Designing a minibinder against a DUF1952 domain

The site on this target, a DUF1952 domain-containing protein from Anaerolineae, poses a mixed chemical problem. Aliphatic and aromatic side chains lie among glycine-rich loops whose backbone is open to water. A binder has to cover the greasy patches while paying for any polar groups it buries alongside them.

Target sequence: MMSKTHREILLTGLPRWLVEDYLASLGATLQHGEWVHPKGWRAQVEPAPDYQIGSLRVGQVRLRLHGSPQAVQAAWKALEPKLLRAGG

The starting design, a helical minibinder of 91 residues: HEEEEIREAIKKYSKKDIYIFIIYIIRYLFYLAEELQRKRRSREVERIEEELREARRKVEPMPPEMSEEEAVEILLELVRIQEEIKRIERQ

In silico complex, binder last:
């Protein structure tokens, strides 16, 4: 296999559907439970245990990216502004 | 009961961490409210969004050293808002 890398990010305060919408907006498509992008990166979106204080619960999502180092870095650079703007 | 639970829970965290958590839950509740609006517009959800905007406006200018009493007051308000969202979701 060619060189590849893996990046895992825990996203607090973003629902799964929103993270998936961002992946789709970049051109990725869901194939067999995995998001696949034409430029060669892949993503998995899984729920993670809630972050909790008392009875307050904040949803968490685990985002995994893999592919060549260049593809994964490009995916992250495209996603980061969207993930930052999700609070606004 | 809920107030006592919150007071005990927040003692485990720094004031900065509590501030960050409040920002995260306000953001998260906004997304849940927006999802409800997309499924069905309602005045109840509009009021929830207004309450979340007020909470955010109150919290955002606060320094990370917010007092325990300020944190407890805001967290209790967010508990009520979260329960209202859950009630609407069940409808």
């Amino acid at each position: 296999m060619m060189s590849k890398t893996h990046r895992e990010i825990l996203l607090t305060g973003l629902p799964r559907w929103l993270v998936e919408d961002y992946l789709a907006s970049l051109g990725a498509t869901l194939q067999h439970g995995e998001w696949v992008h034409p430029k060669g990166w892949r993503a998995q979106v899984e729920p993670a245990p809630d972050y909790q204080i008392g009875s307050l619960r904040v949803g968490q999502v685990r985002l995994r990216l893999h592919g060549s180092p260049q593809a994964v870095q490009a995916a992250w650079k495209a996603l980061e502004p969207k993930l930052l703007r999700a609070g606004g | 009961h809920e107030e006592e639970e919150i007071r005990e829970a927040i003692k485990k965290y720094s004031k900065k961490d509590i501030y960050i958590f409040i920002i995260y839950i306000i953001r998260y509740l906004f997304y849940l409210a927006e999802e409800l609006q997309r499924k069905r517009r309602s005045r109840e959800v509009e009021r929830i969004e207004e309450e979340l905007r007020e909470a955010r406006r109150k919290v955002e200018p606060m320094p990370p050293e917010m007092s325990e009493e300020e944190a407890v007051e805001i967290l209790l308000e967010l508990v009520r808002i979260q329960e209202e969202i859950k009630r609407i979701e069940r409808q």

All structures and changes in binding described here are computed estimates, and none has been tested by experiment. Each round makes one or more substitutions in the current lead, the best design so far, and is judged against it.

Round 1 makes I20Q, and the design is predicted to bind much better. Position 20 lies in the binder's second helix, where neither isoleucine nor glutamine keeps a steady contact with the target, so the contacts do not explain the gain. A polar residue may simply suit the binder's own structure here. Q20 is carried forward.

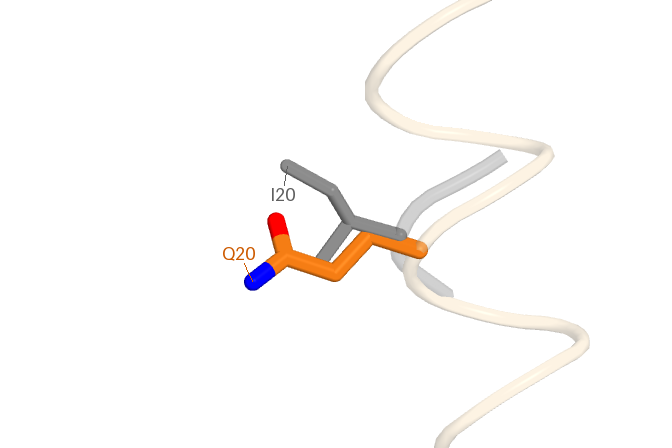
I20Q, with no target residue near enough to draw; close-ups show the old side chain in gray, the new one in orange and target residues in blue. These views use one predicted model apiece and draw its polar contacts as dashes; some don't hold up in repeat predictions, and the text doesn't count them.

In round 2, R27Q is predicted to improve binding. The arginine, also in helix 2, hydrogen bonds to the backbone of target T12. Glutamine instead bonds to the backbone of target G13 and G87 and rests against A86. Its neutral amide can both donate and accept hydrogen bonds, which plausibly suits a spot between two loops. The current lead now carries I20Q/R27Q.

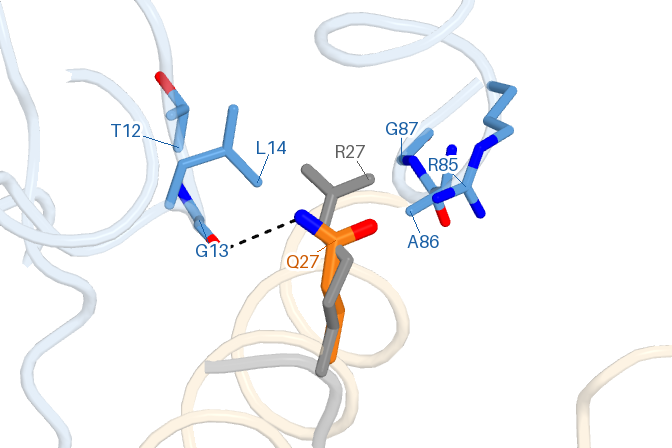
R27Q beside target T12, G13, A86 and G87.

Round 3 tries Y28F/Y31A in the same helix, and predicted binding worsens. F28 keeps the tyrosine's contacts with target G13, L14, P15, V58 and G59. Binder Y31 covers target L14, P15 and L18, whereas alanine reaches only P15. The visible loss is at position 31, though a paired change cannot assign blame. Neither substitution is kept.

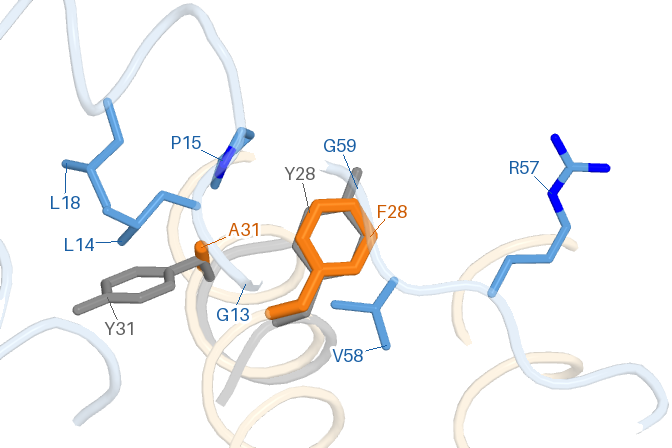
Y28F/Y31A near target G13, L14, P15, L18, V58 and G59.

Round 4 takes Y31A alone, which is also predicted to bind worse. Again the methyl group meets target P15 and leaves L14 and L18 behind. This substitution is therefore enough to do harm, probably because it uncovers hydrophobic surface that the ring can span. Y31 stays.

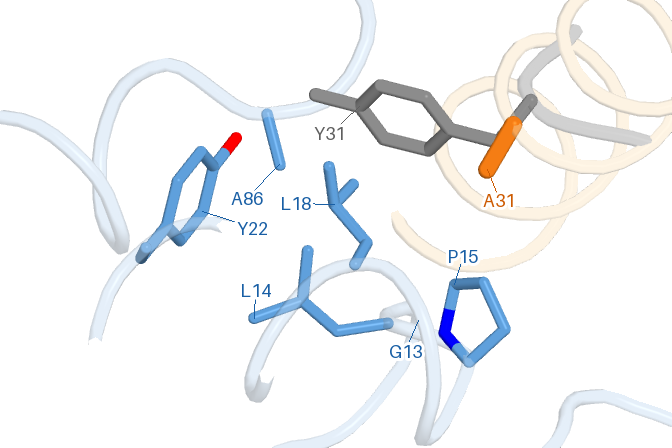
Y31A facing target L14, P15 and L18.

With F21S, round 5 yields a design predicted to bind much worse. From helix 2, the phenylalanine lies against target Y51, Q52, I53, L56 and V58. Serine touches only Y51, forming a hydrogen bond with it. Nearby contacts rearrange, and binder Y24 loses target Y51 and V58. A new hydrogen bond seems poor compensation for a broad nonpolar contact, and the lead keeps F21.

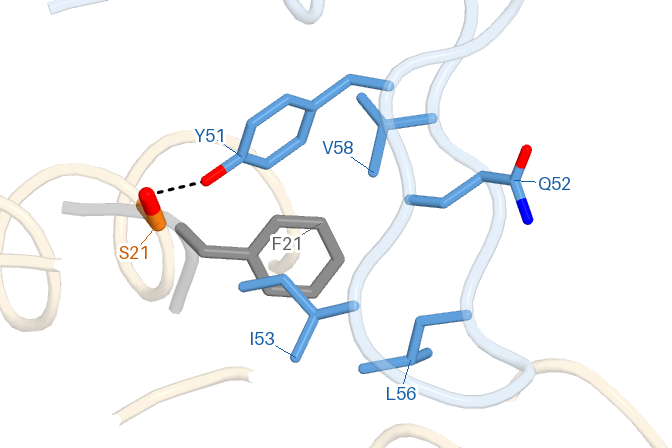
F21S among target Y51, Q52, I53, L56 and V58.

Round 6 combines Y28F/L29Y, and the prediction is for worse binding. F28 again preserves the contacts of the original ring. On helix 2 next to it, L29 has no steady target contact, and Y29 only grazes target L56 and R57. Binder Y13 gains a hydrogen bond to the backbone of target Q52, while binder Y24 loses target V58. These shifts give no clear cause, and the pair is dropped.

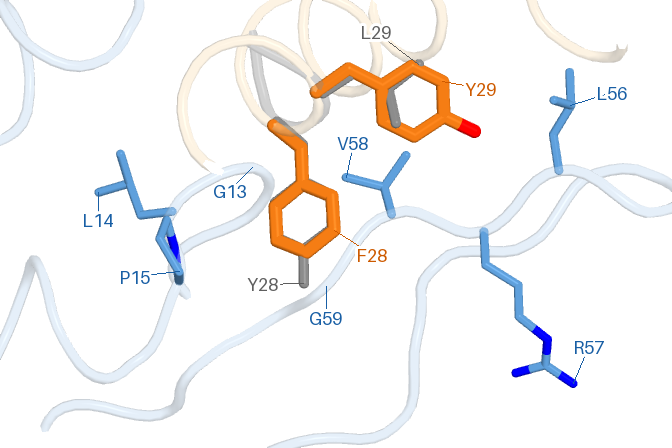
Y28F/L29Y near target G13, P15, L56, R57 and V58.

The pair in round 7, Q27F/Y31A, is predicted to bind worse. F27 reaches target L14 and L18, the leucines that A31 abandons, and still touches A86. A phenyl ring, however, cannot make the glutamine's hydrogen bonds to target G13 and G87. Since Y31A is unfavorable by itself, we can say only that F27 fails to rescue it. The lead is unchanged.

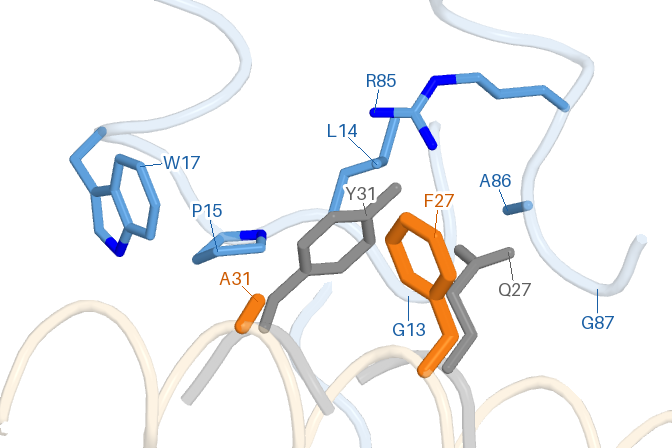
Q27F/Y31A with target G13, L14, P15, A86 and G87.

Round 8 introduces I25A/L32E, both in helix 2, and predicted binding is about the same. Binder I25 contacts target L56 and V58, while alanine retains only L56. E32 brushes target P15 and W17, where leucine had no steady contact, and binder E35 loses its hydrogen bond to W17. Either these changes matter little or they offset one another. The pair is not adopted.

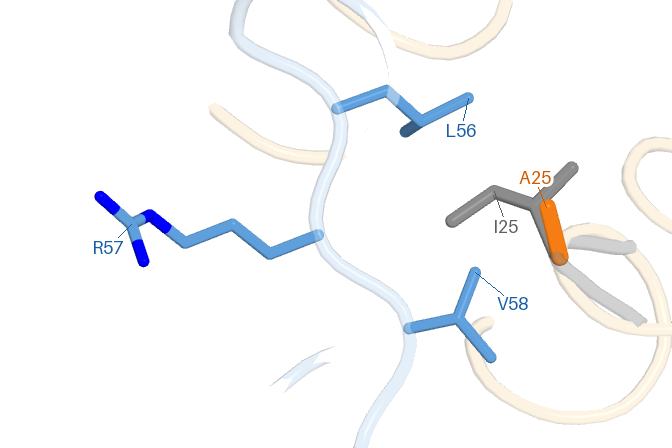
I25A next to target L56, R57 and V58.

F21L, in round 9, is predicted to weaken binding. Leucine keeps target Y51 and I53 but gives up Q52, L56 and V58, and binder Y24 slips away from target T12 and Y51. Hydrophobicity alone is apparently insufficient: the patch seems to need the reach and flat face of a ring. F21 is retained.

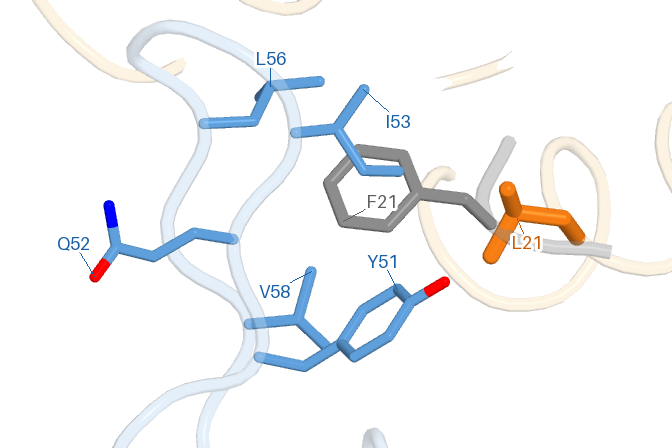
F21L against target Y51, Q52, I53, L56 and V58.

Round 10 makes Y31D, and the design is predicted to bind far worse. Aspartate touches target P15 and forms a salt bridge with R85, but loses L14 and L18. Binder Q27 also loses its hydrogen bond to target G13 and its contact with A86. The likely cost is that a charge, which prefers water, now sits beside hydrophobic residues that have lost their cover. Even with the salt bridge, the substitution is rejected.

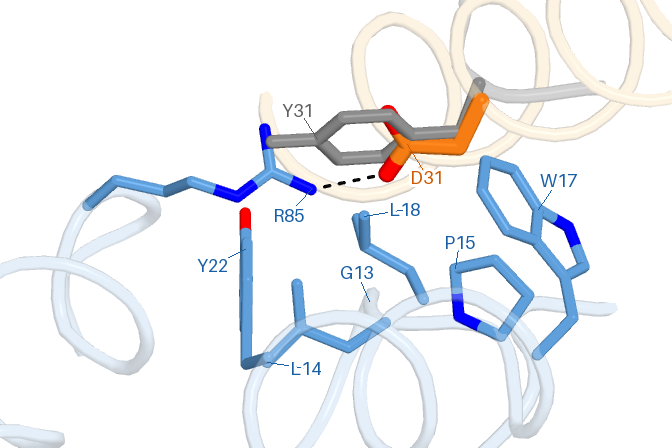
Y31D near target L14, P15, L18 and R85.

For F21G in round 11, the prediction is much worse binding. With no side chain, position 21 makes only glancing contact with target Y51 and I53. Binder A9 and L75 pick up contact with target I53, evidently without replacing the ring. Glycine also tends to destabilize helices, which may add to the penalty. The lead stands.

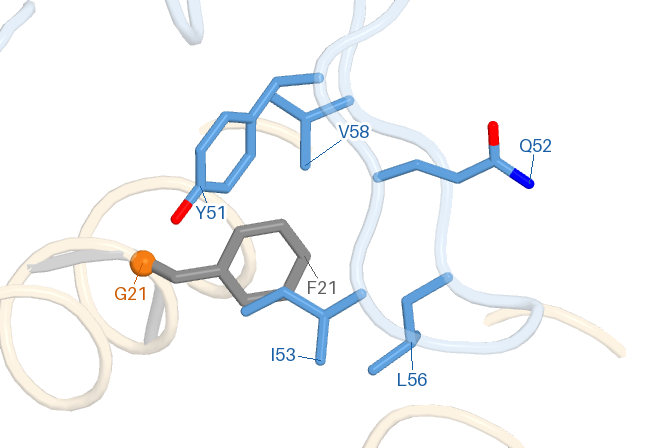
G21 in place of F21, beside target Y51, I53, L56 and V58.

Round 12 tests Q82R in helix 4, and it is predicted to bind far worse. The glutamine hydrogen bonds to the backbone of target S55 and R57 and lies against L56 between them. With arginine, the complex can no longer be modelled reliably, so there are no new contacts to interpret. A longer, charged side chain that cannot accept hydrogen bonds may be unable to fit this stretch of backbone. Q82 stays.

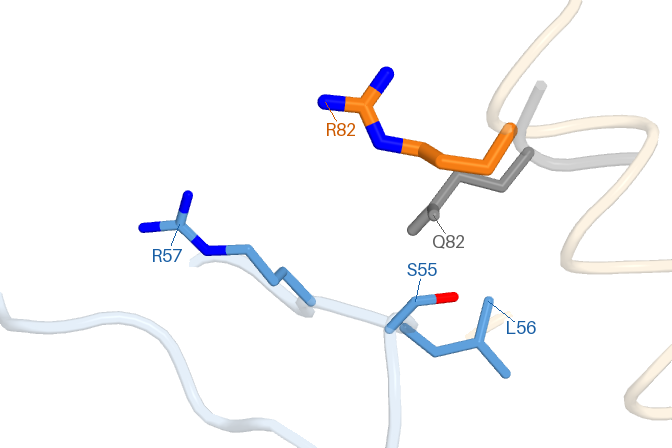
Q82R by target S55, L56 and R57.

In round 13, I6L leaves predicted binding essentially unchanged. This helix 1 isoleucine has no steady target contact, and leucine only skims target I53 and G54. Binder Q27 loses its contact with target A86, to no evident effect. Exchanging similar side chains at the rim seems to matter little, and I6 is kept.

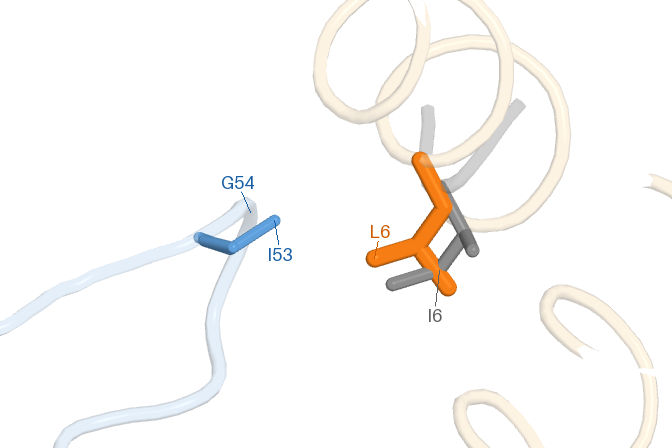
I6L near target I53 and G54.

Y28E, the substitution of round 14, is predicted to make binding much worse. Glutamate still touches target G13 and V58 and adds a hydrogen bond to the backbone of G59, but it loses L14 and P15. Binder Q82 also loses its bond to target S55. The tyrosine ring bridges two separate segments of the target, and a narrow, charged side chain probably covers that junction poorly. Y28 remains.

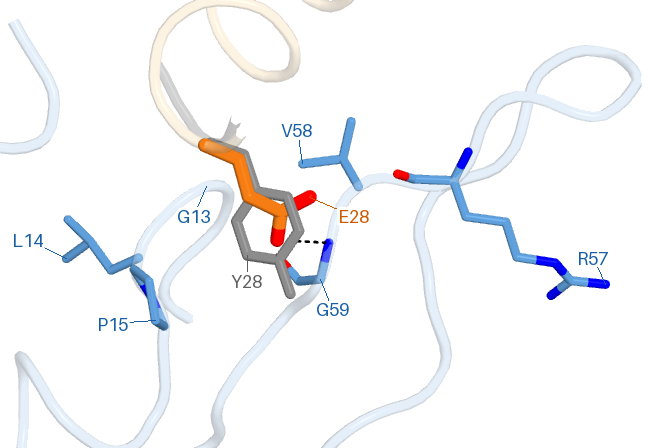
Y28E between target G13, L14 and P15 and target V58 and G59.

Round 15 makes I23F, with no appreciable change in predicted binding. Although position 23 is in helix 2, neither residue contacts the target steadily. Added hydrophobic bulk presumably earns nothing without a surface to cover, and the substitution is not carried forward.

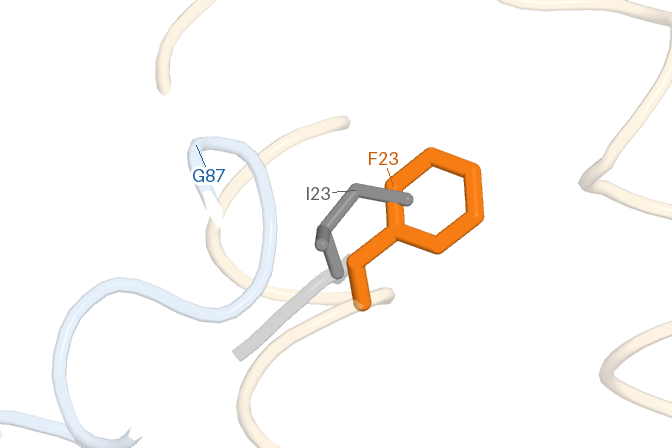
I23F with target G87 nearby.

Round 16 joins Y31M/Q82R, and the design is predicted to bind much worse. It removes both the ring over target L14, P15 and L18 and the amide that bonds to S55 and R57, and the modelled complex is too uncertain to read. Q82R alone has the same effect, so this says little about methionine at position 31. Both are discarded.

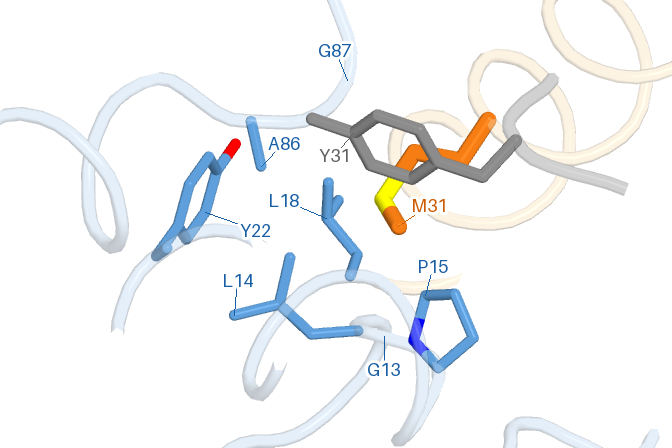
Y31M near target L14, P15 and L18.

With R38G in round 17, the design is predicted to bind about as well as the current lead. The arginine, far along helix 2, leans on target W17, and glycine makes no steady contact. That peripheral interaction appears dispensable, but removing it brings no gain, so R38 stays.

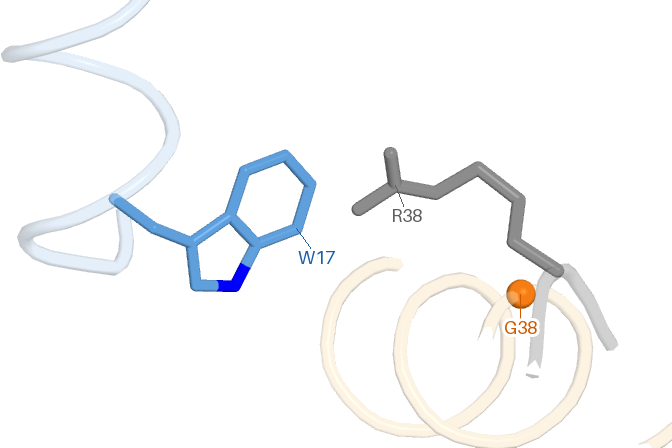
R38G beside target W17.

Round 18 makes I25A/L29Y, which is predicted to bind better. A25 now only grazes target L56 and V58, while Y29 hydrogen bonds to the backbone of target R57, which leucine could not reach. In helix 1, binder E5 and A9 gain contacts with target G54 and I53, although binder Y24 and L75 lose some of theirs. Each substitution has appeared with another partner without a gain, and neither is tested alone, so the credit belongs to the pair. Perhaps the smaller residue at 25 lets the tyrosine, one helical turn away, settle against the strand. Both are kept.

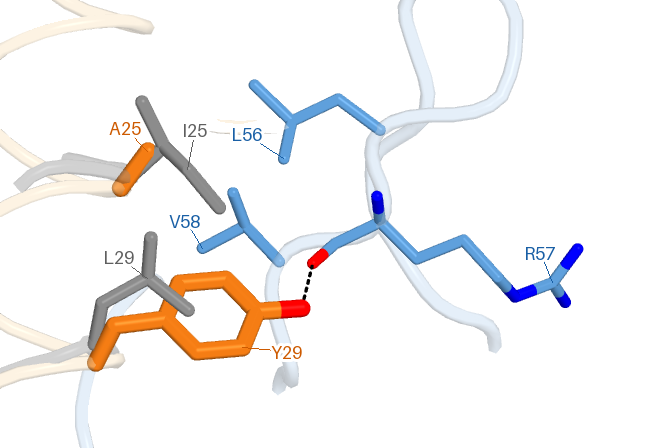
I25A/L29Y along target L56, R57 and V58.

The best design overall thus carries I20Q/I25A/R27Q/L29Y. It is predicted to bind much better than the starting design, and its interface is modelled with confidence.

Final sequence: HEEEEIREAIKKYSKKDIYQFIIYAIQYYFYLAEELQRKRRSREVERIEEELREARRKVEPMPPEMSEEEAVEILLELVRIQEEIKRIERQ

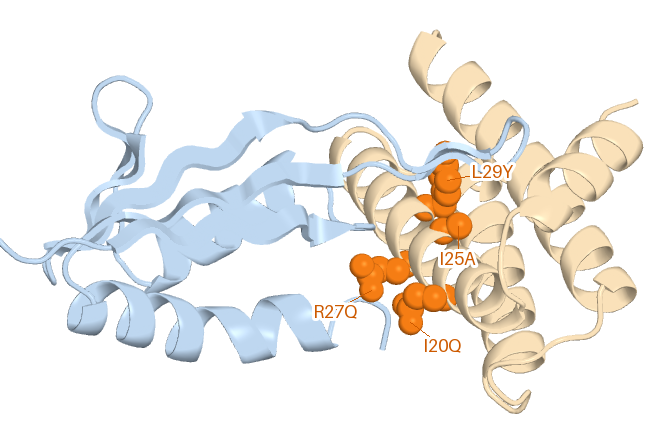
The final complex, with the target in pale blue, the binder in pale orange and side chains that differ from the start as orange spheres.

What the predictions favor for this target is a set of aromatic rings on helix 2, supported by neutral side chains that hydrogen bond to the target's backbone. Binder F21 covers the patch around target Y51, I53, L56 and V58. Binder Y28 bridges from target G13, L14 and P15 to V58 and G59, and binder Y31 covers target P15 and L18. Among the polar contacts, the models prefer glutamine at 27, bonding to target G13 and G87, and at 82, bonding to target S55 and R57. They also favor Y29 reaching the backbone of target R57 when paired with A25, and glutamine over isoleucine at 20, away from the target.

The predictions argue against shrinking the rings at 21 and 31, placing acids at 28 or 31, and putting arginine at 82. At the aromatic positions, a new hydrogen bond or salt bridge does not make up for lost nonpolar contact in these models. Positions 6, 23 and 38 tolerate the substitutions tried, with no predicted benefit.